Biochemist: The target is an IS200/IS605 family transposase from Chitinophagaceae, possibly just one domain of it, and the binder is a nanobody, numbered sequentially along its chain.

Target sequence: MSNTWKQSAVHVVFAPKYRQALLLPSIREHVESHMAGKIDGMDHQLMAIYAMPDHVHLLMAISMNMAPAMIMQVIKGETAHWINGQKLLPAHFEWQRGYRWFHISADRVPVVARYIRRQPEHHGQERFVDEDQRLMREQGVDFDPQYGFHEPL

Starting nanobody: QVKLEESGGGLVQAGGSLRLSCAASERALSDYAMAWFRQAPGAEREFVAVIDWDGRQTYYADSVKGRFTISRDNAKVTVYLQMNNLKREDTAVYFCAVTFNAYGRGREKFYKYWGQGTQVTVSS

Predicted structure:
């Protein structure tokens, strides 16, 4: 039986405002579980997630009936609201505007999922800004500094 | 061709124990979450437990918490369900299933592969 993926498997990357390492490890699983619930509530399928302190990776199969901007508004907006409402962090939390949205072919899904699950291992050797540039190049997108994530303050 | 083969079912007295096993035919499934569901005669299939690919995350249905333990052996691509203090209401066909991650818990639509099931019967 063939994989039932929709052709819309996507690898998504986004970061806290100013890339401050605000997603403390102690809340990682709570944040991941909350985002998983929002993705499920939109009838999309989460395949992999890792919330690093300074950025988040998602891999999900999306329904073609909802625009990417709306999907990300729900994921980012509702999660930030929840973080602040639950007072999970000592200061007000915001996401940086924007996100990376990489379409992933079905045969690449397992490789990307494993990459996401092992994020701490990757960032023992690679900075997020370098990862972002590499991922953009791998998707055939010329990197433009105006679209890069902000450096930490 | 993906196959999930459950074993370990059978007849047991109330209060007894059984251990179910489910072996996956494909090595790649060691990268996936594995779960148990069950279906009693005339009932809808219900979630029992799920364990993530690395064993780090587990979730249980409330009806089995404290009595059932899910575990896995990735070298054998096998998931286990240790069932203790069995009750009559645990009587069902138990199905092994595979999904991408454990956060989906009991959402059947997220499960890609299913076994044929193994019968567990708890006598009073």
């Amino acid at each position: 039986m063939s994989n039932t993926w929709k052709q819309s498997a996507v690898h998504v990357v986004f970061a806290p405002k100013y890339r401050q390492a605000l997603l403390l490890p102690s809340i990682r699983e709570h944040v991941e579980s909350h985002m998983a619930g929002k993705i499920d509530g939109m009838d999309h399928q989460l395949m992999a997630i890792y919330a690093m302190p300074d950025h988040v990776h998602l891999l999900m199969a999306i329904s073609m009936n909802m625009a990417p901007a709306m999907i990300m508004q729900v994921i980012k907006g509702e999660t930030a609201h929840w973080i602040n409402g639950q007072k999970l962090l000592p200061a007000h939390f915001e996401w940086q505007r924007g996100y990376r949205w990489f379409h992933i072919s079905a045969d690449r899904v397992p490789v990307v999922a494993r990459y996401i699950r092992r994020q701490p291992e990757h960032h023992g050797q690679e900075r997020f800004v370098d990862e972002d540039q590499r991922l953009m190049r791998e998707q055939g997108v010329d990197f433009d500094p105006q679209y890069g994530f902000h450096e930490p303050l | 061709q993906v196959k999930l083969e459950e074993s370990g079912g059978g007849l047991v007295q109330a209060g007894g124990s059984l251990r179910l096993s489910c072996a996956a035919s494909e090595r790649a499934l060691s990268d996936y979450a594995m779960a148990w569901f069950r279906q009693a005669p005339g009932a809808e299939r219900e979630f029992v437990a799920v364990i993530d690919w690395d064993g780090r995350q587990t979730y249980y249905a409330d009806s089995v918490k404290g009595r059932f333990t899910i575990s896995r052996d990735n070298a054998k691509v096998t998931v286990y369900l240790q069932m203790n203090n069995l009750k009559r209401e645990d009587t069902a066909v138990y199905f092994c299933a595979v999904t991408f991650n454990a956060y989906g818990r009991g959402r059947e639509k997220f499960y890609k592969y299913w076994g044929q099931g193994t019968q567990v019967t708890v006598s009073s």

Where is the site?

Structural biologist: It spans a largely acidic helical stretch from target E29 to D40, a loop with D43 and H44, strand residues from Q45 to I49, and a helical region with V109, R114 and R117. Every structure and outcome here comes from computation, with no assay behind it.

Biochemist: In the first trial, does binding survive R107K, in the binder's CDR3?

Structural biologist: Yes, it is predicted to stay intact. Arginine and lysine both rest against target D40 and form a salt bridge with it, so either long, positive side chain seems to serve. R107 stays.

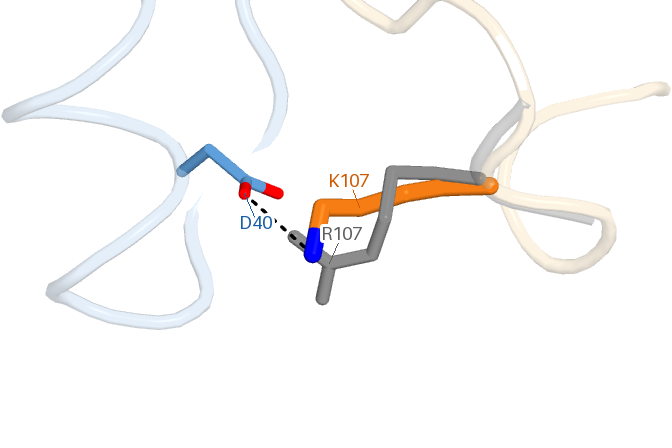
R107K beside target D40, with the old side chain gray, the new one orange and target residues blue. The close-ups each come from a single predicted structure, whose polar contacts are dashed; the text counts only contacts that most of the models share.

Biochemist: Does Y32W, in CDR1, reduce affinity?

Structural biologist: No, predicted affinity is about the same. The tyrosine only grazes target P110, and the tryptophan finds no lasting contact, so there is apparently little to lose. Y32 stays.

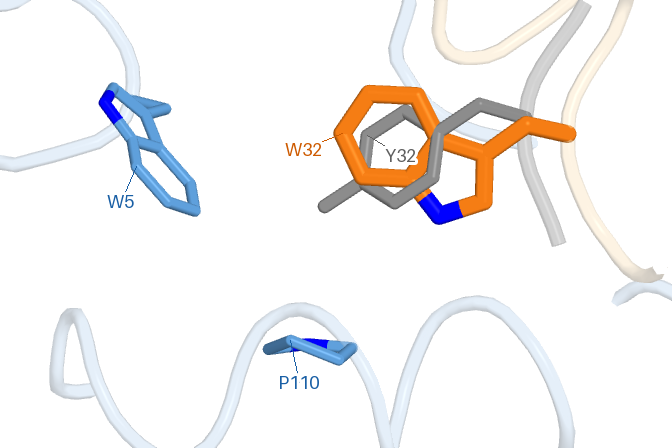
Y32W with target W5 and P110.

Biochemist: Does W53F, in CDR2, bring stronger binding?

Structural biologist: No, modelled binding matches the starting design. Both rings lie against target R117. Aromatic faces suit arginine, and the smaller ring seems sufficient, but the change is not kept.

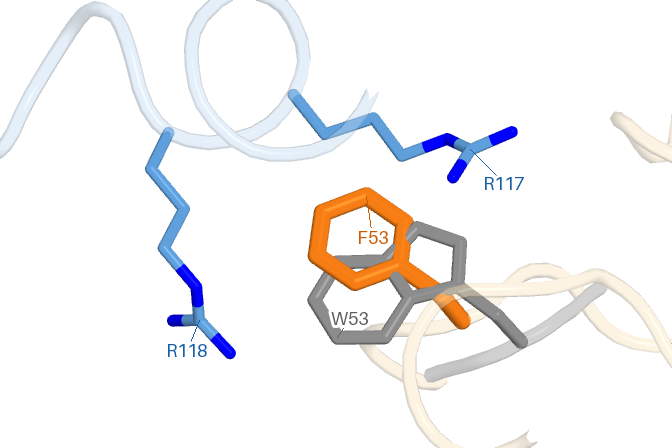
W53F with target R117 and R118.

Biochemist: Would K109R, in CDR3, bind better or worse?

Structural biologist: Neither, the prediction is about level. The lysine pairs with target D43, while arginine reaches D40 as well. That may add little because binder R107 already pairs with D40. K109 stays.

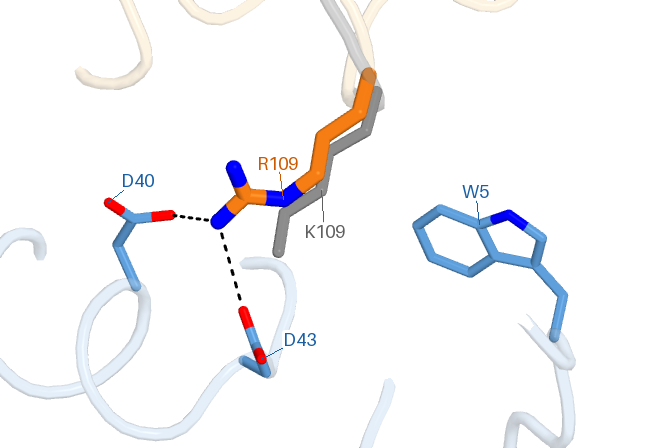
K109R with target W5, D40 and D43.

Biochemist: Does binding survive F100L, also in CDR3?

Structural biologist: No, it is predicted to weaken sharply. F100 sits against the hydrophobic target residues M47 and V109, and its backbone hydrogen-bonds to R117. With leucine, the binder cannot be placed reliably, so I can only infer that the smaller side chain fills this spot poorly. F100 stays.

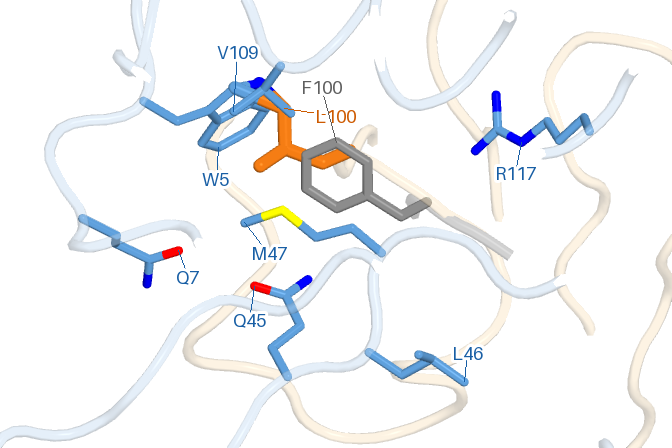
F100L with target residues including M47, V109 and R117.

Biochemist: Does F110W, further along CDR3, reduce affinity?

Structural biologist: No, it raises predicted affinity. The phenylalanine contacts target D40 and Q45, with a backbone hydrogen bond to Q45. Tryptophan keeps that bond, lies against D43, H44 and Q45, and hydrogen-bonds to D40. Its larger ring and NH donor plausibly suit this polar patch. This becomes the best design so far.

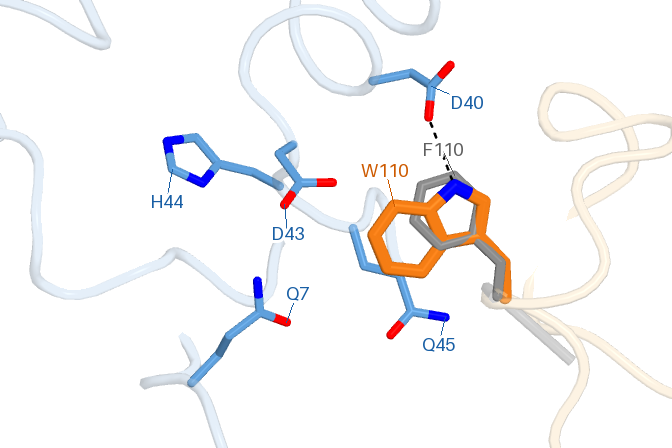
F110W with target Q7, D40, D43, H44 and Q45.

Biochemist: With W110 in place, does R56K in CDR2 strengthen binding?

Structural biologist: No, computed binding matches the best design so far. Binder R56 pairs with target E29 in the starting design, but here it only sits near the like charge of target R28. Lysine makes no persistent contact, and leaving that neighbour brings no evident benefit. R56 stays.

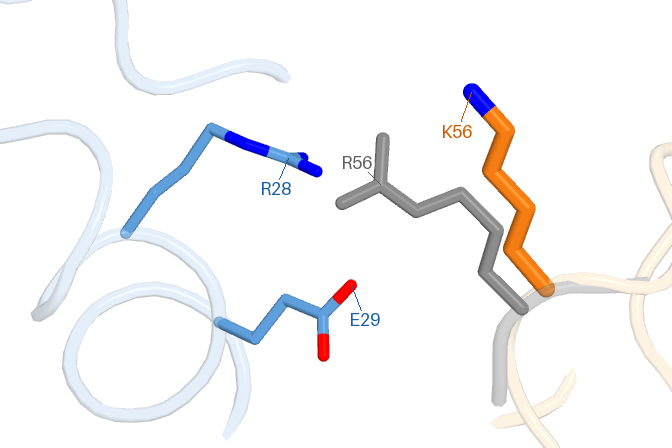
R56K with target R28 and E29.

Biochemist: Would G104S, in CDR3, bind better or worse?

Structural biologist: Better, by prediction. Neither glycine nor serine keeps a contact with the target, but the neighbouring binder R105 gains a hydrogen bond to target S33. Serine restricts the backbone more than glycine does and may settle the loop in a useful shape. S104 joins W110 in the best design so far.

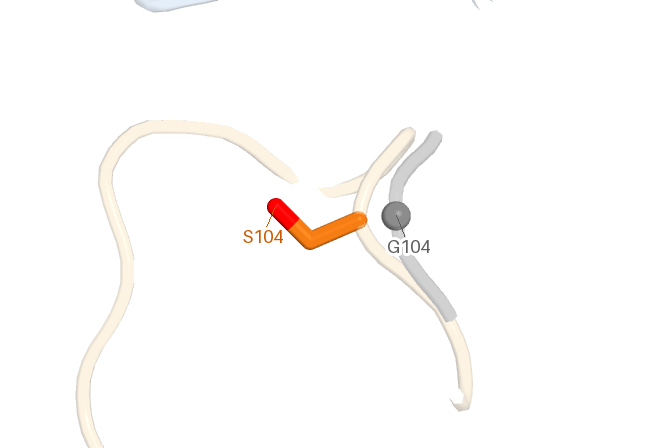
G104S, with no target residue near enough to draw.

Biochemist: Does binding survive N101T, in the same loop?

Structural biologist: Yes, and it is predicted to improve. The asparagine touches target L46 and hydrogen-bonds to the backbone of L46 and M47. Threonine keeps only the packing on L46, and binder F100 loses a contact with target Q45. These contacts don't explain the gain, though a branched side chain might stiffen the loop. T101 is carried forward too.

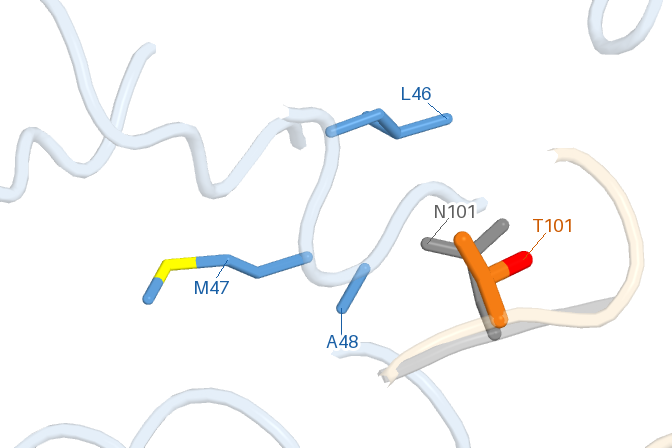
N101T with target L46, M47 and A48.

Biochemist: On this new background, does F100L reduce affinity?

Structural biologist: Yes, predicted affinity falls steeply. This time leucine can be placed, keeping the contact with target M47 and the backbone bond to R117, but it misses target V109. That suggests the phenyl ring matters because it spans both hydrophobic residues. F100 stays.

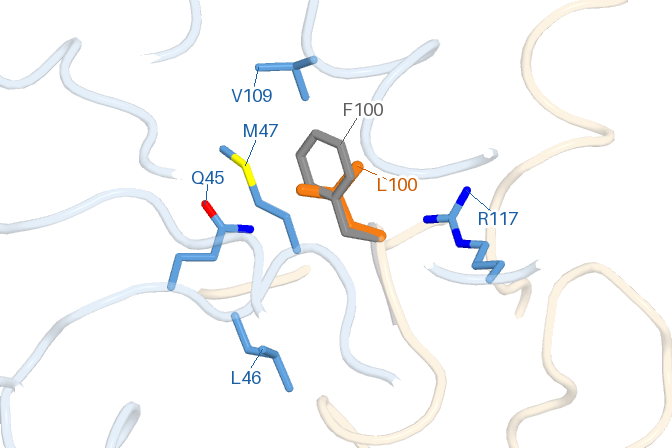
F100L with target Q45, L46, M47, V109 and R117.

Biochemist: Does R107Y bring stronger binding?

Structural biologist: No, modelled binding weakens. In the best design so far, R107 forms salt bridges with target D40 and D43. Tyrosine still rests on D40, and binder W110 gains packing there, but those salt bridges are gone. Since lysine is tolerated earlier, positive charge looks like the useful feature. R107 stays.

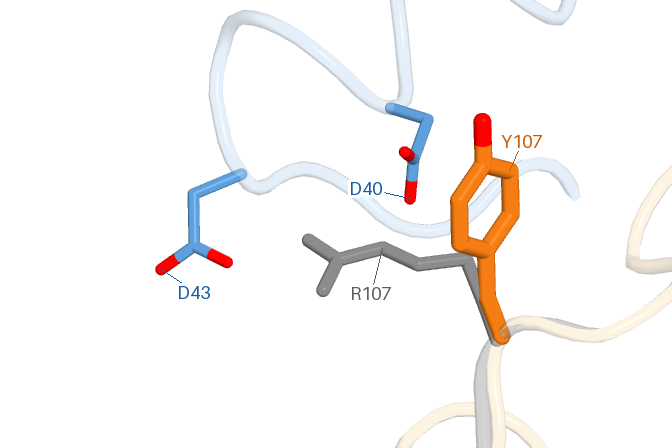
R107Y with target D40 and D43.

Biochemist: Would A28T, in the binder's CDR1, bind better or worse?

Structural biologist: Neither, it is expected to bind about equally. Alanine and threonine both lack a stable contact with the target, so the added hydroxyl seems to have nothing to engage. A28 stays.

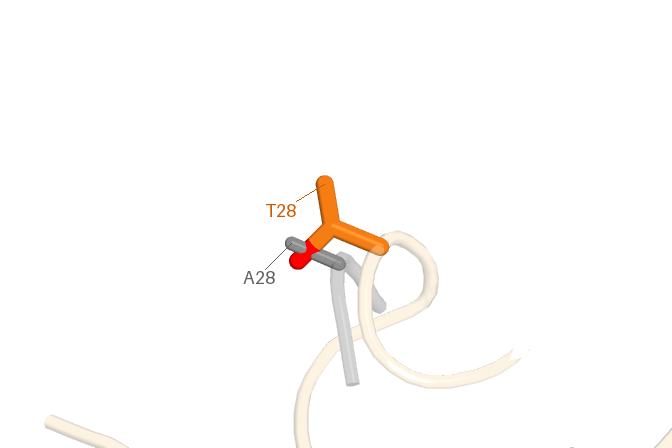
A28T, with no target residue within drawing range.

Biochemist: Does binding survive R56K now that S104 and T101 are present?

Structural biologist: Yes, it is predicted to be intact. Neither arginine nor lysine holds on to the target here, which fits the level result. R56 stays.

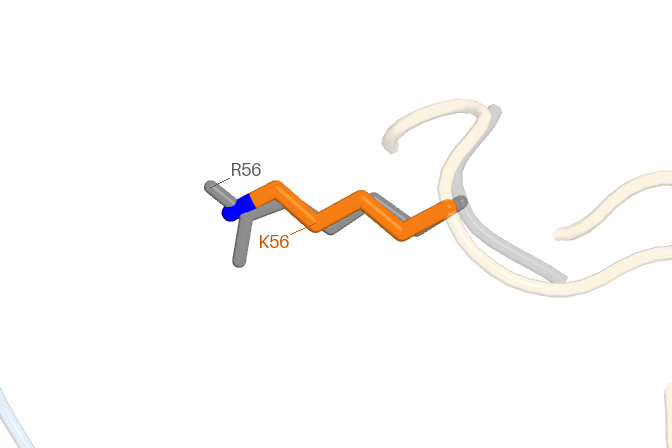
R56K, with no target residue close enough to show.

Biochemist: Does F100S reduce affinity?

Structural biologist: Yes, the predicted loss is large. Phenylalanine covers target M47 and V109, whereas the serine variant has no trustworthy pose from which to read contacts. A small polar side chain presumably leaves that patch unfilled, in line with the leucine results. F100 stays.

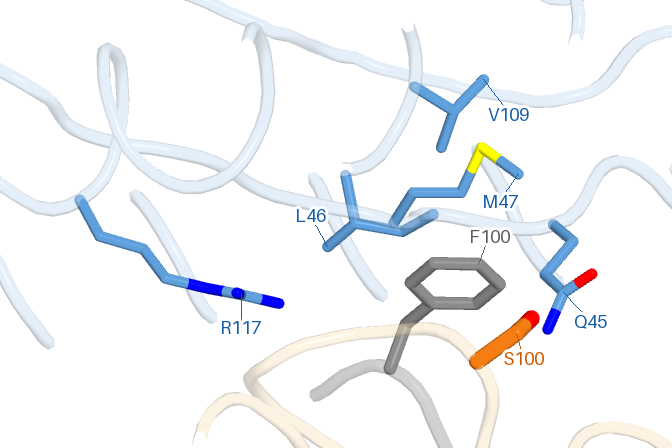
F100S laid onto the earlier design's pose, with target Q45, L46, M47, V109 and R117.

Biochemist: Does Y103A, in CDR3, bring stronger binding?

Structural biologist: No, computed binding is far weaker. The tyrosine hydrogen-bonds to target E32 and nestles among E32, S33, A36, L46 and I49, between helix and strand. Alanine only brushes A36 and L46, and binder R56 again sits near target R28. The lost packing and hydrogen bond are the likely cause, though this change cannot separate them. Y103 stays.

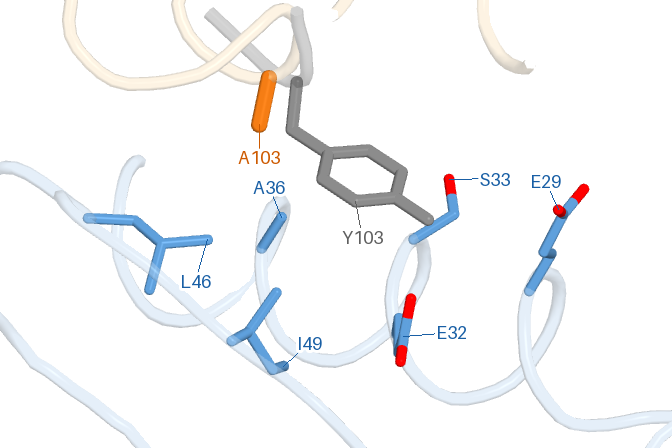
Y103A with target E29, E32, S33, A36, L46 and I49.

Biochemist: Which design is best overall?

Structural biologist: The one carrying F110W, G104S and N101T, all in CDR3. It is predicted to bind far better than the start, and its modelled interface is confident.

Final nanobody: QVKLEESGGGLVQAGGSLRLSCAASERALSDYAMAWFRQAPGAEREFVAVIDWDGRQTYYADSVKGRFTISRDNAKVTVYLQMNNLKREDTAVYFCAVTFTAYSRGREKWYKYWGQGTQVTVSS

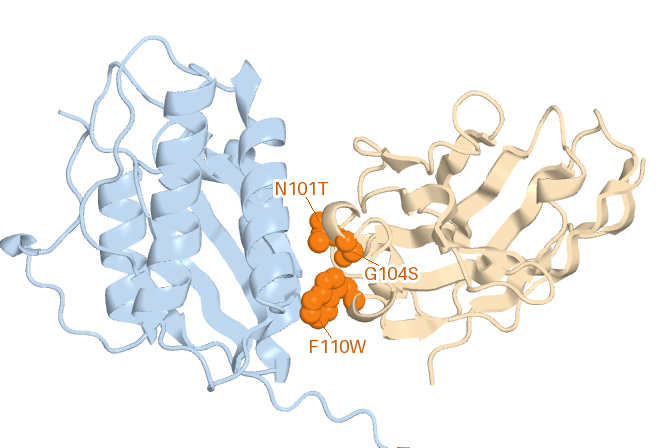
The final complex, with the target pale blue, the binder pale orange and the side chains that differ from the start as orange spheres.

Biochemist: So what does this target want from a binder?

Structural biologist: The predictions favor a CDR3 anchored by aromatics: F100 across target M47 and V109, and Y103 between the target's helix and strand, bonded to E32. At binder position 110 they prefer tryptophan, which covers target D43 to Q45 and hydrogen-bonds to D40. They favor a positive charge at 107, facing the target's aspartates, and accept lysine or arginine at 109. Threonine at 101 and serine at 104 help, perhaps through loop shape.

Outside CDR3, either tryptophan or phenylalanine at 53 suits target R117, and binder D31 pairs with target R114, though no trial tests it. The changes tried at binder positions 28, 32 and 56 make little difference. What the predictions disfavor is shrinking F100 or Y103, or giving up the charge at 107.